User: The target is the phosphocarrier protein HPr from Actinomycetes.

Target sequence: MTATRTVTIADPQGLHARPAADFVTASRDFECDLEIQVGDKSGNCKSLLSVLKLGIAHGTLVTLQATGADEERAVTELAELLGHQVQGTSSP

Starting antibody Fv, numbered sequentially along each chain: VH: EVQLVESGGGLVKPGGSLKLSCAASGFDFEDSTMSWVRQTPEKRLEWVAMINVVKDRTYYPDSVKGRFTISRDNAKNTLYLQMSSLRSEDTAMYYCARVYAPNSFSYWGQGTLVTVSS VL: DIQMTQSPASQSASLGESVTITCLASQTIGEYLAWYQQKPGKSPQLLIYAANYLYDGVPSRFSGSGSGTKFSFKISSLQAEDFVSYYCQQSGGSALTFGGGTKLEIK

All structures and binding effects here are computed predictions, not experimental measurements.

What happens with heavy R57Q and P102T?

Reply: The design scores far below the start. In CDR-H2, heavy Q57 replaces arginine's salt bridge to target D33 with a neutral hydrogen bond. In CDR-H3, heavy P102 packs on target T63, whereas threonine hydrogen-bonds to it through the backbone and touches target T6. Losing either the charge or proline's rigidity could be responsible.

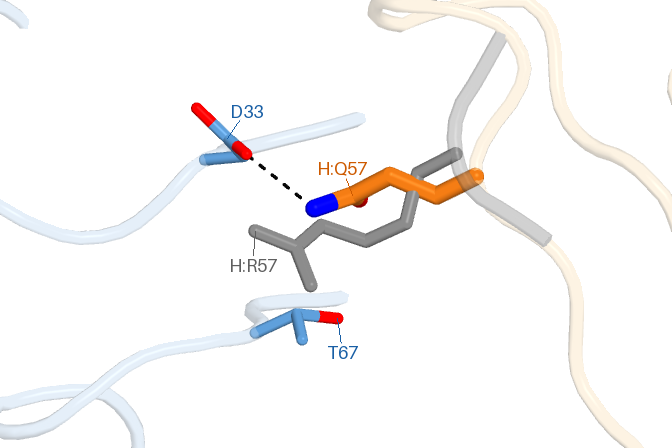
Heavy R57Q beside target D33 and T67, with the old side chain gray, the new one orange and target residues blue. Only one of the repeated predictions is pictured each time, with dashes for its possible hydrogen bonds; the text counts only contacts that most of the models share.

User: And heavy V54L with A101S?

Reply: Predicted binding is weaker than for the start. Heavy S101 adds a hydrogen bond to target T63. In CDR-H2, however, heavy L54 loses valine's contact with target E35, and neighboring heavy K55 loses its salt bridge to target D33. Leucine may fit less well, though neither substitution is tested alone.

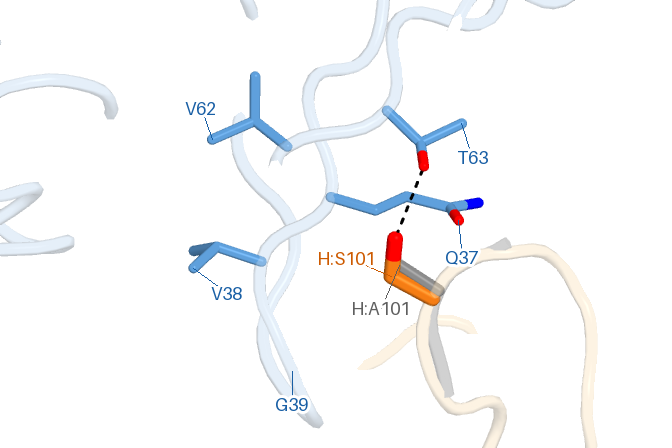
Heavy A101S with target Q37, V38, G39, V62 and T63.

User: What about heavy P102N with light E31R and Y32R?

Reply: This ranks far lower than the start. Heavy N102 trades proline's packing for hydrogen bonds to target T6 and T63. In CDR-L1, light R32 gives up tyrosine's packing and hydrogen bond at target T6 and brings a positive charge near target R5, plausibly repelling it. Light position 31 has no steady contact before or after.

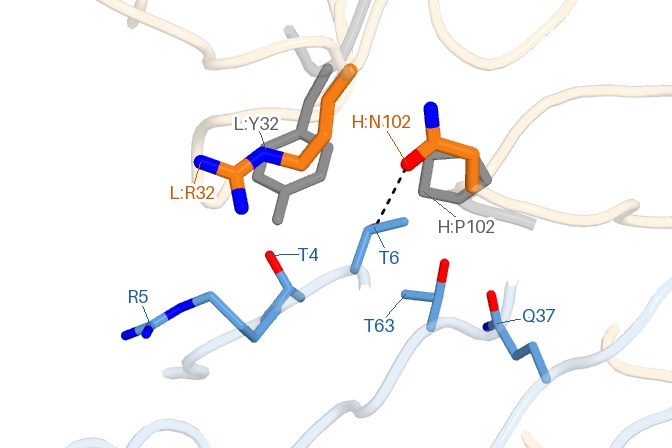
Light Y32R and heavy P102N with target T4, R5, T6, Q37 and T63.

User: What does heavy P102E do alone?

Reply: It is predicted to be very harmful. The complex can no longer be modelled with confidence, so the new contacts are unknown. Since threonine and asparagine also appear here in much poorer designs, proline probably matters, perhaps by shaping the loop against target T63.

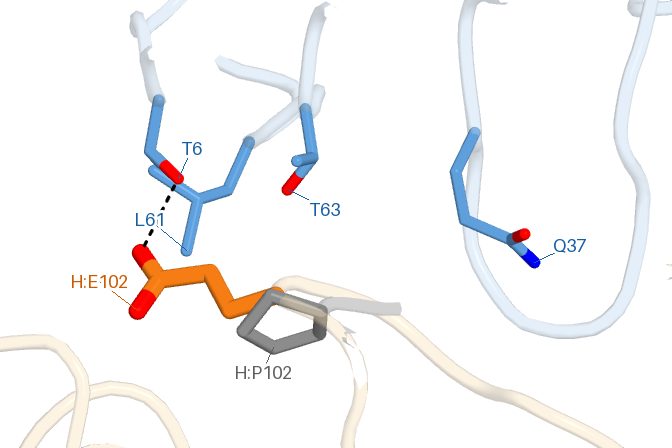
Heavy P102E with target T6, Q37, L61 and T63.

User: How do heavy D31N and V53N fare with light Y32E?

Reply: Predicted affinity is lower than at the start. In CDR-H1, heavy N31 keeps the backbone hydrogen bond to target S42 but loses the salt bridge to target K53. Heavy N53 and light E32 exchange packing for hydrogen bonds, to target S42 and to target T4 and T6 respectively. These bonds apparently do not repay the losses.

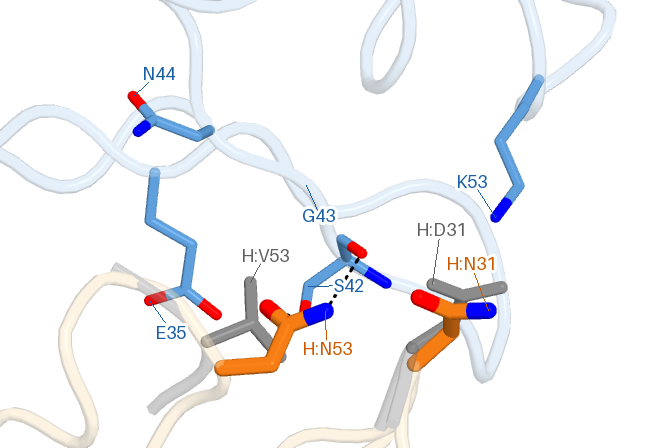
Heavy V53N and D31N with target E35, S42, G43, N44 and K53.

User: Suppose light E31R is paired with Y32F?

Reply: The pair is predicted to be harmless but no help, so the start stays. Light R31 again finds no steady partner. Light F32 loses tyrosine's hydrogen bond to the target T6 backbone but packs along target T4, R5 and T6, suggesting that the ring matters more than the hydroxyl.

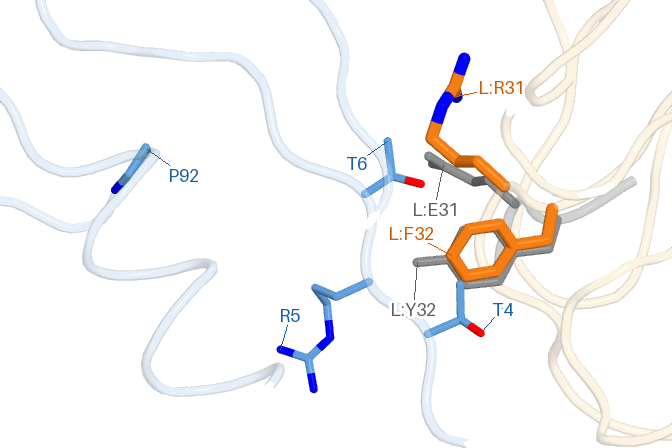
Light Y32F and E31R with target T4, R5, T6 and P92.

User: What about heavy V54F and Y107Q?

Reply: Predicted binding is much weaker than for the start. Heavy F54 packs on target L34 in place of D33, and heavy V53 loses its packing on target E35. Heavy position 107 in CDR-H3 only grazes target D40 either way. As with leucine, extra bulk at heavy 54 is a suspect, though unproven.

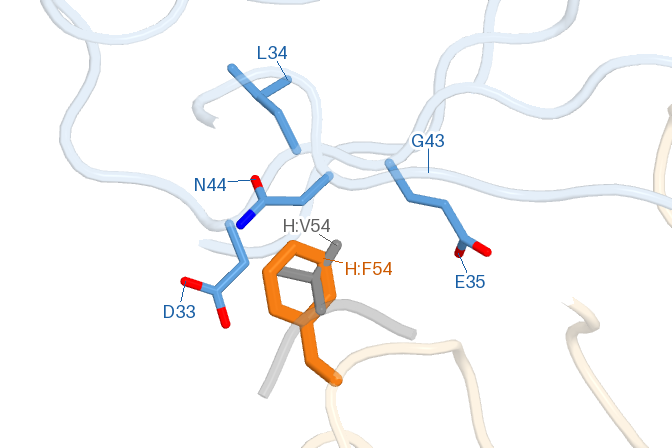
Heavy V54F with target D33, L34, E35, G43 and N44.

User: And heavy N103F with light E31K?

Reply: It scores level with the start, which is kept. In CDR-H3, heavy F103 replaces hydrogen bonds to target Q37 and Q65 with packing on both and on target T4. Light K31 reaches target Q87, while heavy R98 loses its salt bridge to target D40. Gains and losses may cancel.

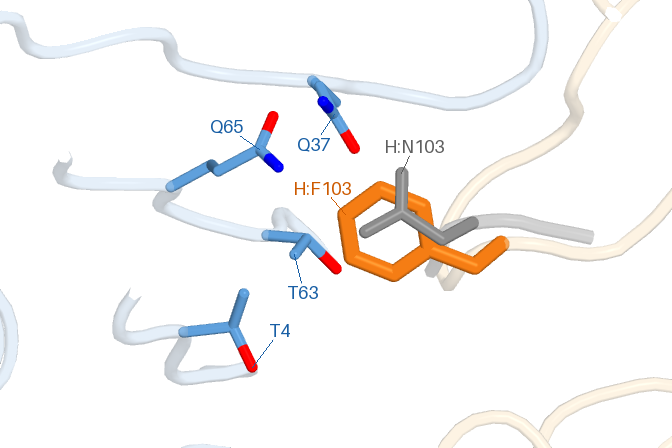
Heavy N103F with target T4, Q37, T63 and Q65.

User: What do heavy S106T and Y107G do?

Reply: The design scores above the start and becomes the best design so far, carrying both forward. Heavy position 106 skims target D40 before and after, and glycine loses tyrosine's faint contact with it. The contacts do not explain the gain; removing the ring might let CDR-H3 settle differently.

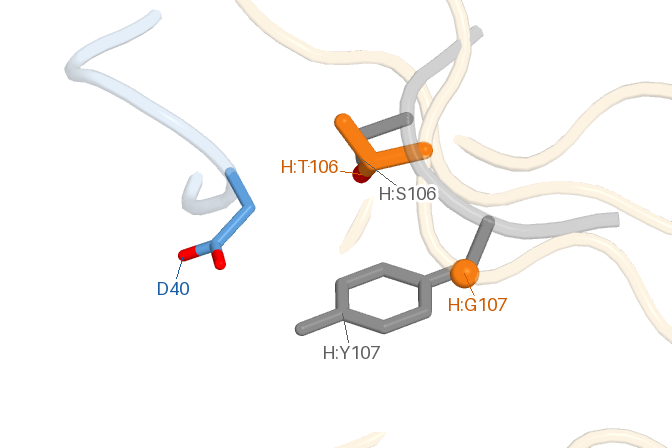
Heavy S106T and Y107G near target D40.

User: How about adding heavy R57Y and light Y53N?

Reply: That ranks far lower than the best design so far. Heavy Y57 still packs on target T67 but cannot form the salt bridge to target D33. In CDR-L2, light N53 loses tyrosine's packing on target L61. Either loss could matter, although both replacements of heavy R57 accompany large drops.

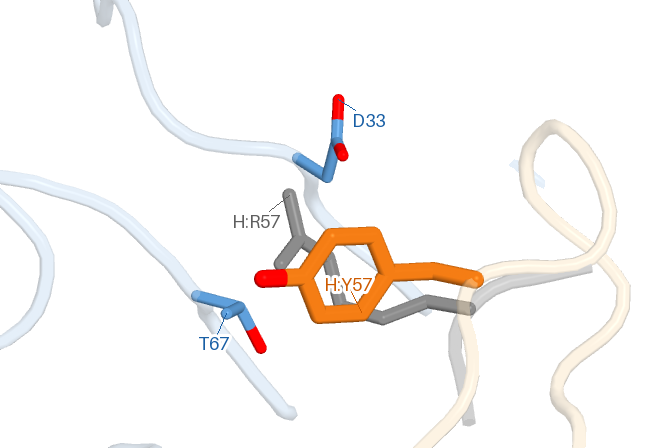
Heavy R57Y with target D33 and T67.

User: What happens with heavy A101Q?

Reply: Predicted affinity is higher, making this the best design so far. Alanine touches target Q37 and forms a backbone hydrogen bond with target G39. Glutamine keeps both, packs on target V38, L61, V62 and T63, and hydrogen-bonds to the backbone of target L61 and T63 and to the latter's side chain. Its length and amide appear to suit these strands, even though heavy E30 loses its salt bridge to target K53.

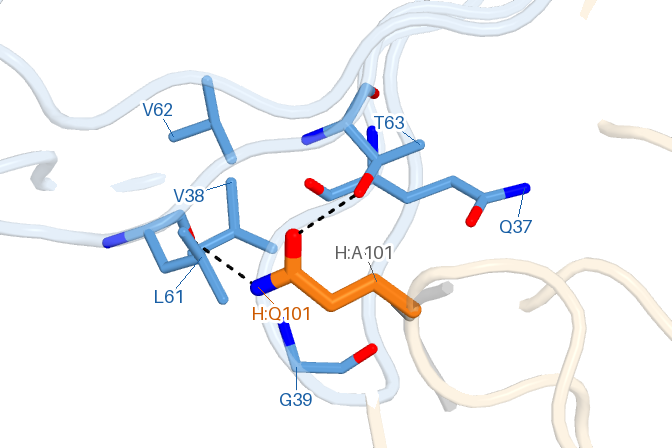
Heavy A101Q with target Q37, V38, G39, L61, V62 and T63.

User: And heavy Y100H?

Reply: It ranks alongside the best design so far and is not kept. Histidine packs on target G39 and D40 as tyrosine does, so either flat ring seems to serve. New hydrogen bonds from heavy T106 and light Y55 to target D40 bring no evident benefit.

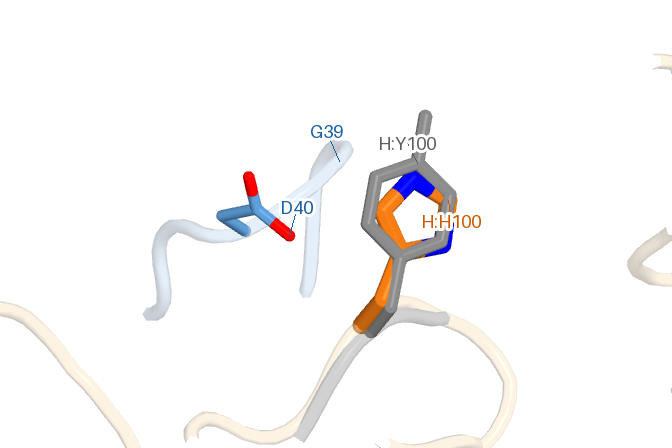
Heavy Y100H with target G39 and D40.

User: What about heavy D31S, S32N and Y59N?

Reply: Together they score far below the best design so far. Heavy S31 retains the backbone bond to target S42, and heavy position 32 stays marginal to target D40. In CDR-H2, heavy N59 loses tyrosine's packing on target T2 and T67 and its hydrogen bond to the latter. That is the most visible loss, but heavy R98 also stops bonding to the target D40 backbone.

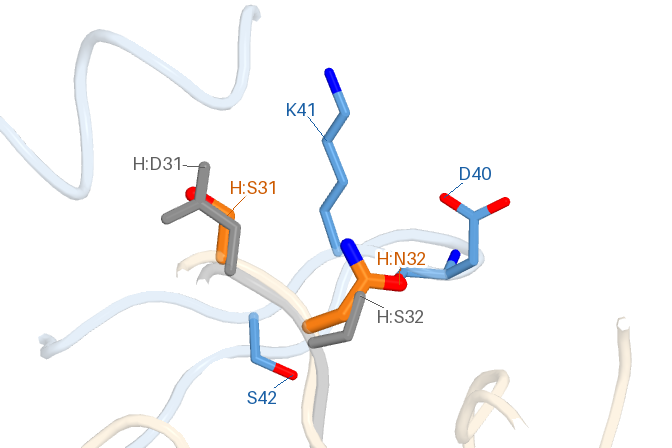
Heavy D31S and S32N with target D40, K41 and S42.

User: What if heavy T106S restores the serine?

Reply: Predicted binding is essentially unchanged, so the best design so far keeps threonine. Both residues only brush target D40. This suggests that heavy Y107G supplies the earlier pair's gain.

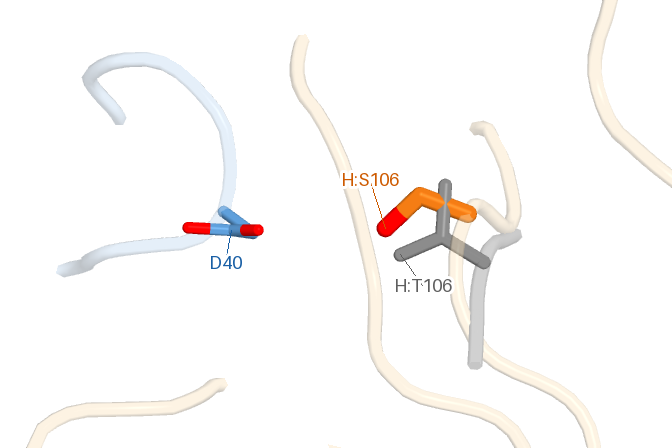
Heavy T106S near target D40.

User: And heavy N52S and T106S with light E31V?

Reply: The combination is predicted to be helpful and becomes the best design so far. In CDR-H2, heavy S52 hydrogen-bonds to target E35 where asparagine only packs, although heavy V53 loses its contacts with that glutamate. Light V31 touches target Q87 but, unlike glutamate, not V86. Heavy S106 remains peripheral and is neutral alone, so the gain probably comes from one or both of the others.

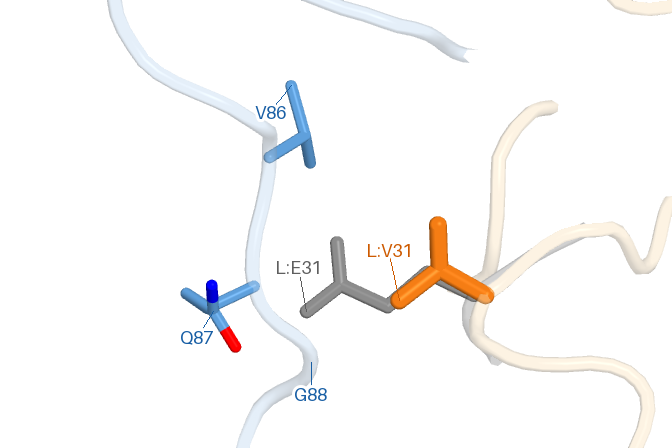
Light E31V with target V86, Q87 and G88.

User: Which design is best overall, and what does this target want?

Reply: The best carries heavy N52S, A101Q and Y107G with light E31V, and its predicted binding is far stronger than the start's.

Final sequence: VH: EVQLVESGGGLVKPGGSLKLSCAASGFDFEDSTMSWVRQTPEKRLEWVAMISVVKDRTYYPDSVKGRFTISRDNAKNTLYLQMSSLRSEDTAMYYCARVYQPNSFSGWGQGTLVTVSS VL: DIQMTQSPASQSASLGESVTITCLASQTIGVYLAWYQQKPGKSPQLLIYAANYLYDGVPSRFSGSGSGTKFSFKISSLQAEDFVSYYCQQSGGSALTFGGGTKLEIK

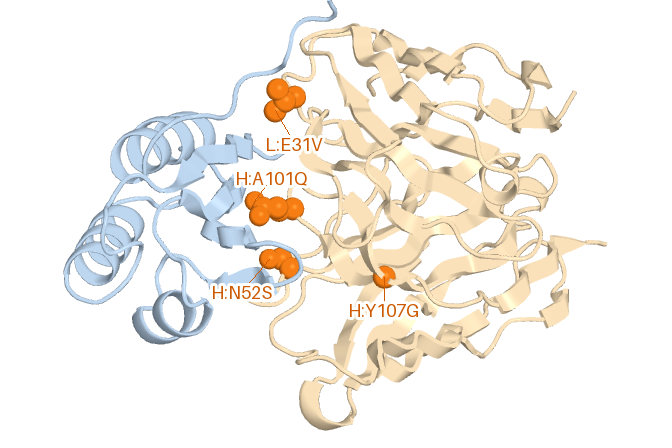
The final complex, target pale blue and binder pale orange, with side chains that differ from the start as orange spheres.

The predictions favor a CDR-H3 lying against the target's strands, with glutamine at heavy 101 reaching target L61 to T63 and proline at heavy 102. These two have the clearest support from single substitutions. Glycine at heavy 107 also appears useful, and heavy 100 accepts tyrosine or histidine.

The favored designs meet the target's acids with complementary groups: heavy K55 and R57 at target D33, heavy R98 at target D40, and the hydroxyls of heavy T33 and S52 at target E35. Heavy D31 pairs with target S42 and K53. Compact valines sit at heavy 53 and 54, and aromatic rings at heavy 59, light 32 and light 53 cover target T67, T6 and L61 respectively.

The predictions argue most directly against replacing heavy P102. On evidence from combined substitutions, they also disfavor removing the charge at heavy 57, enlarging heavy 54, putting a charge at light 32, and trading the rings at heavy 59 or light 53 for small polar side chains.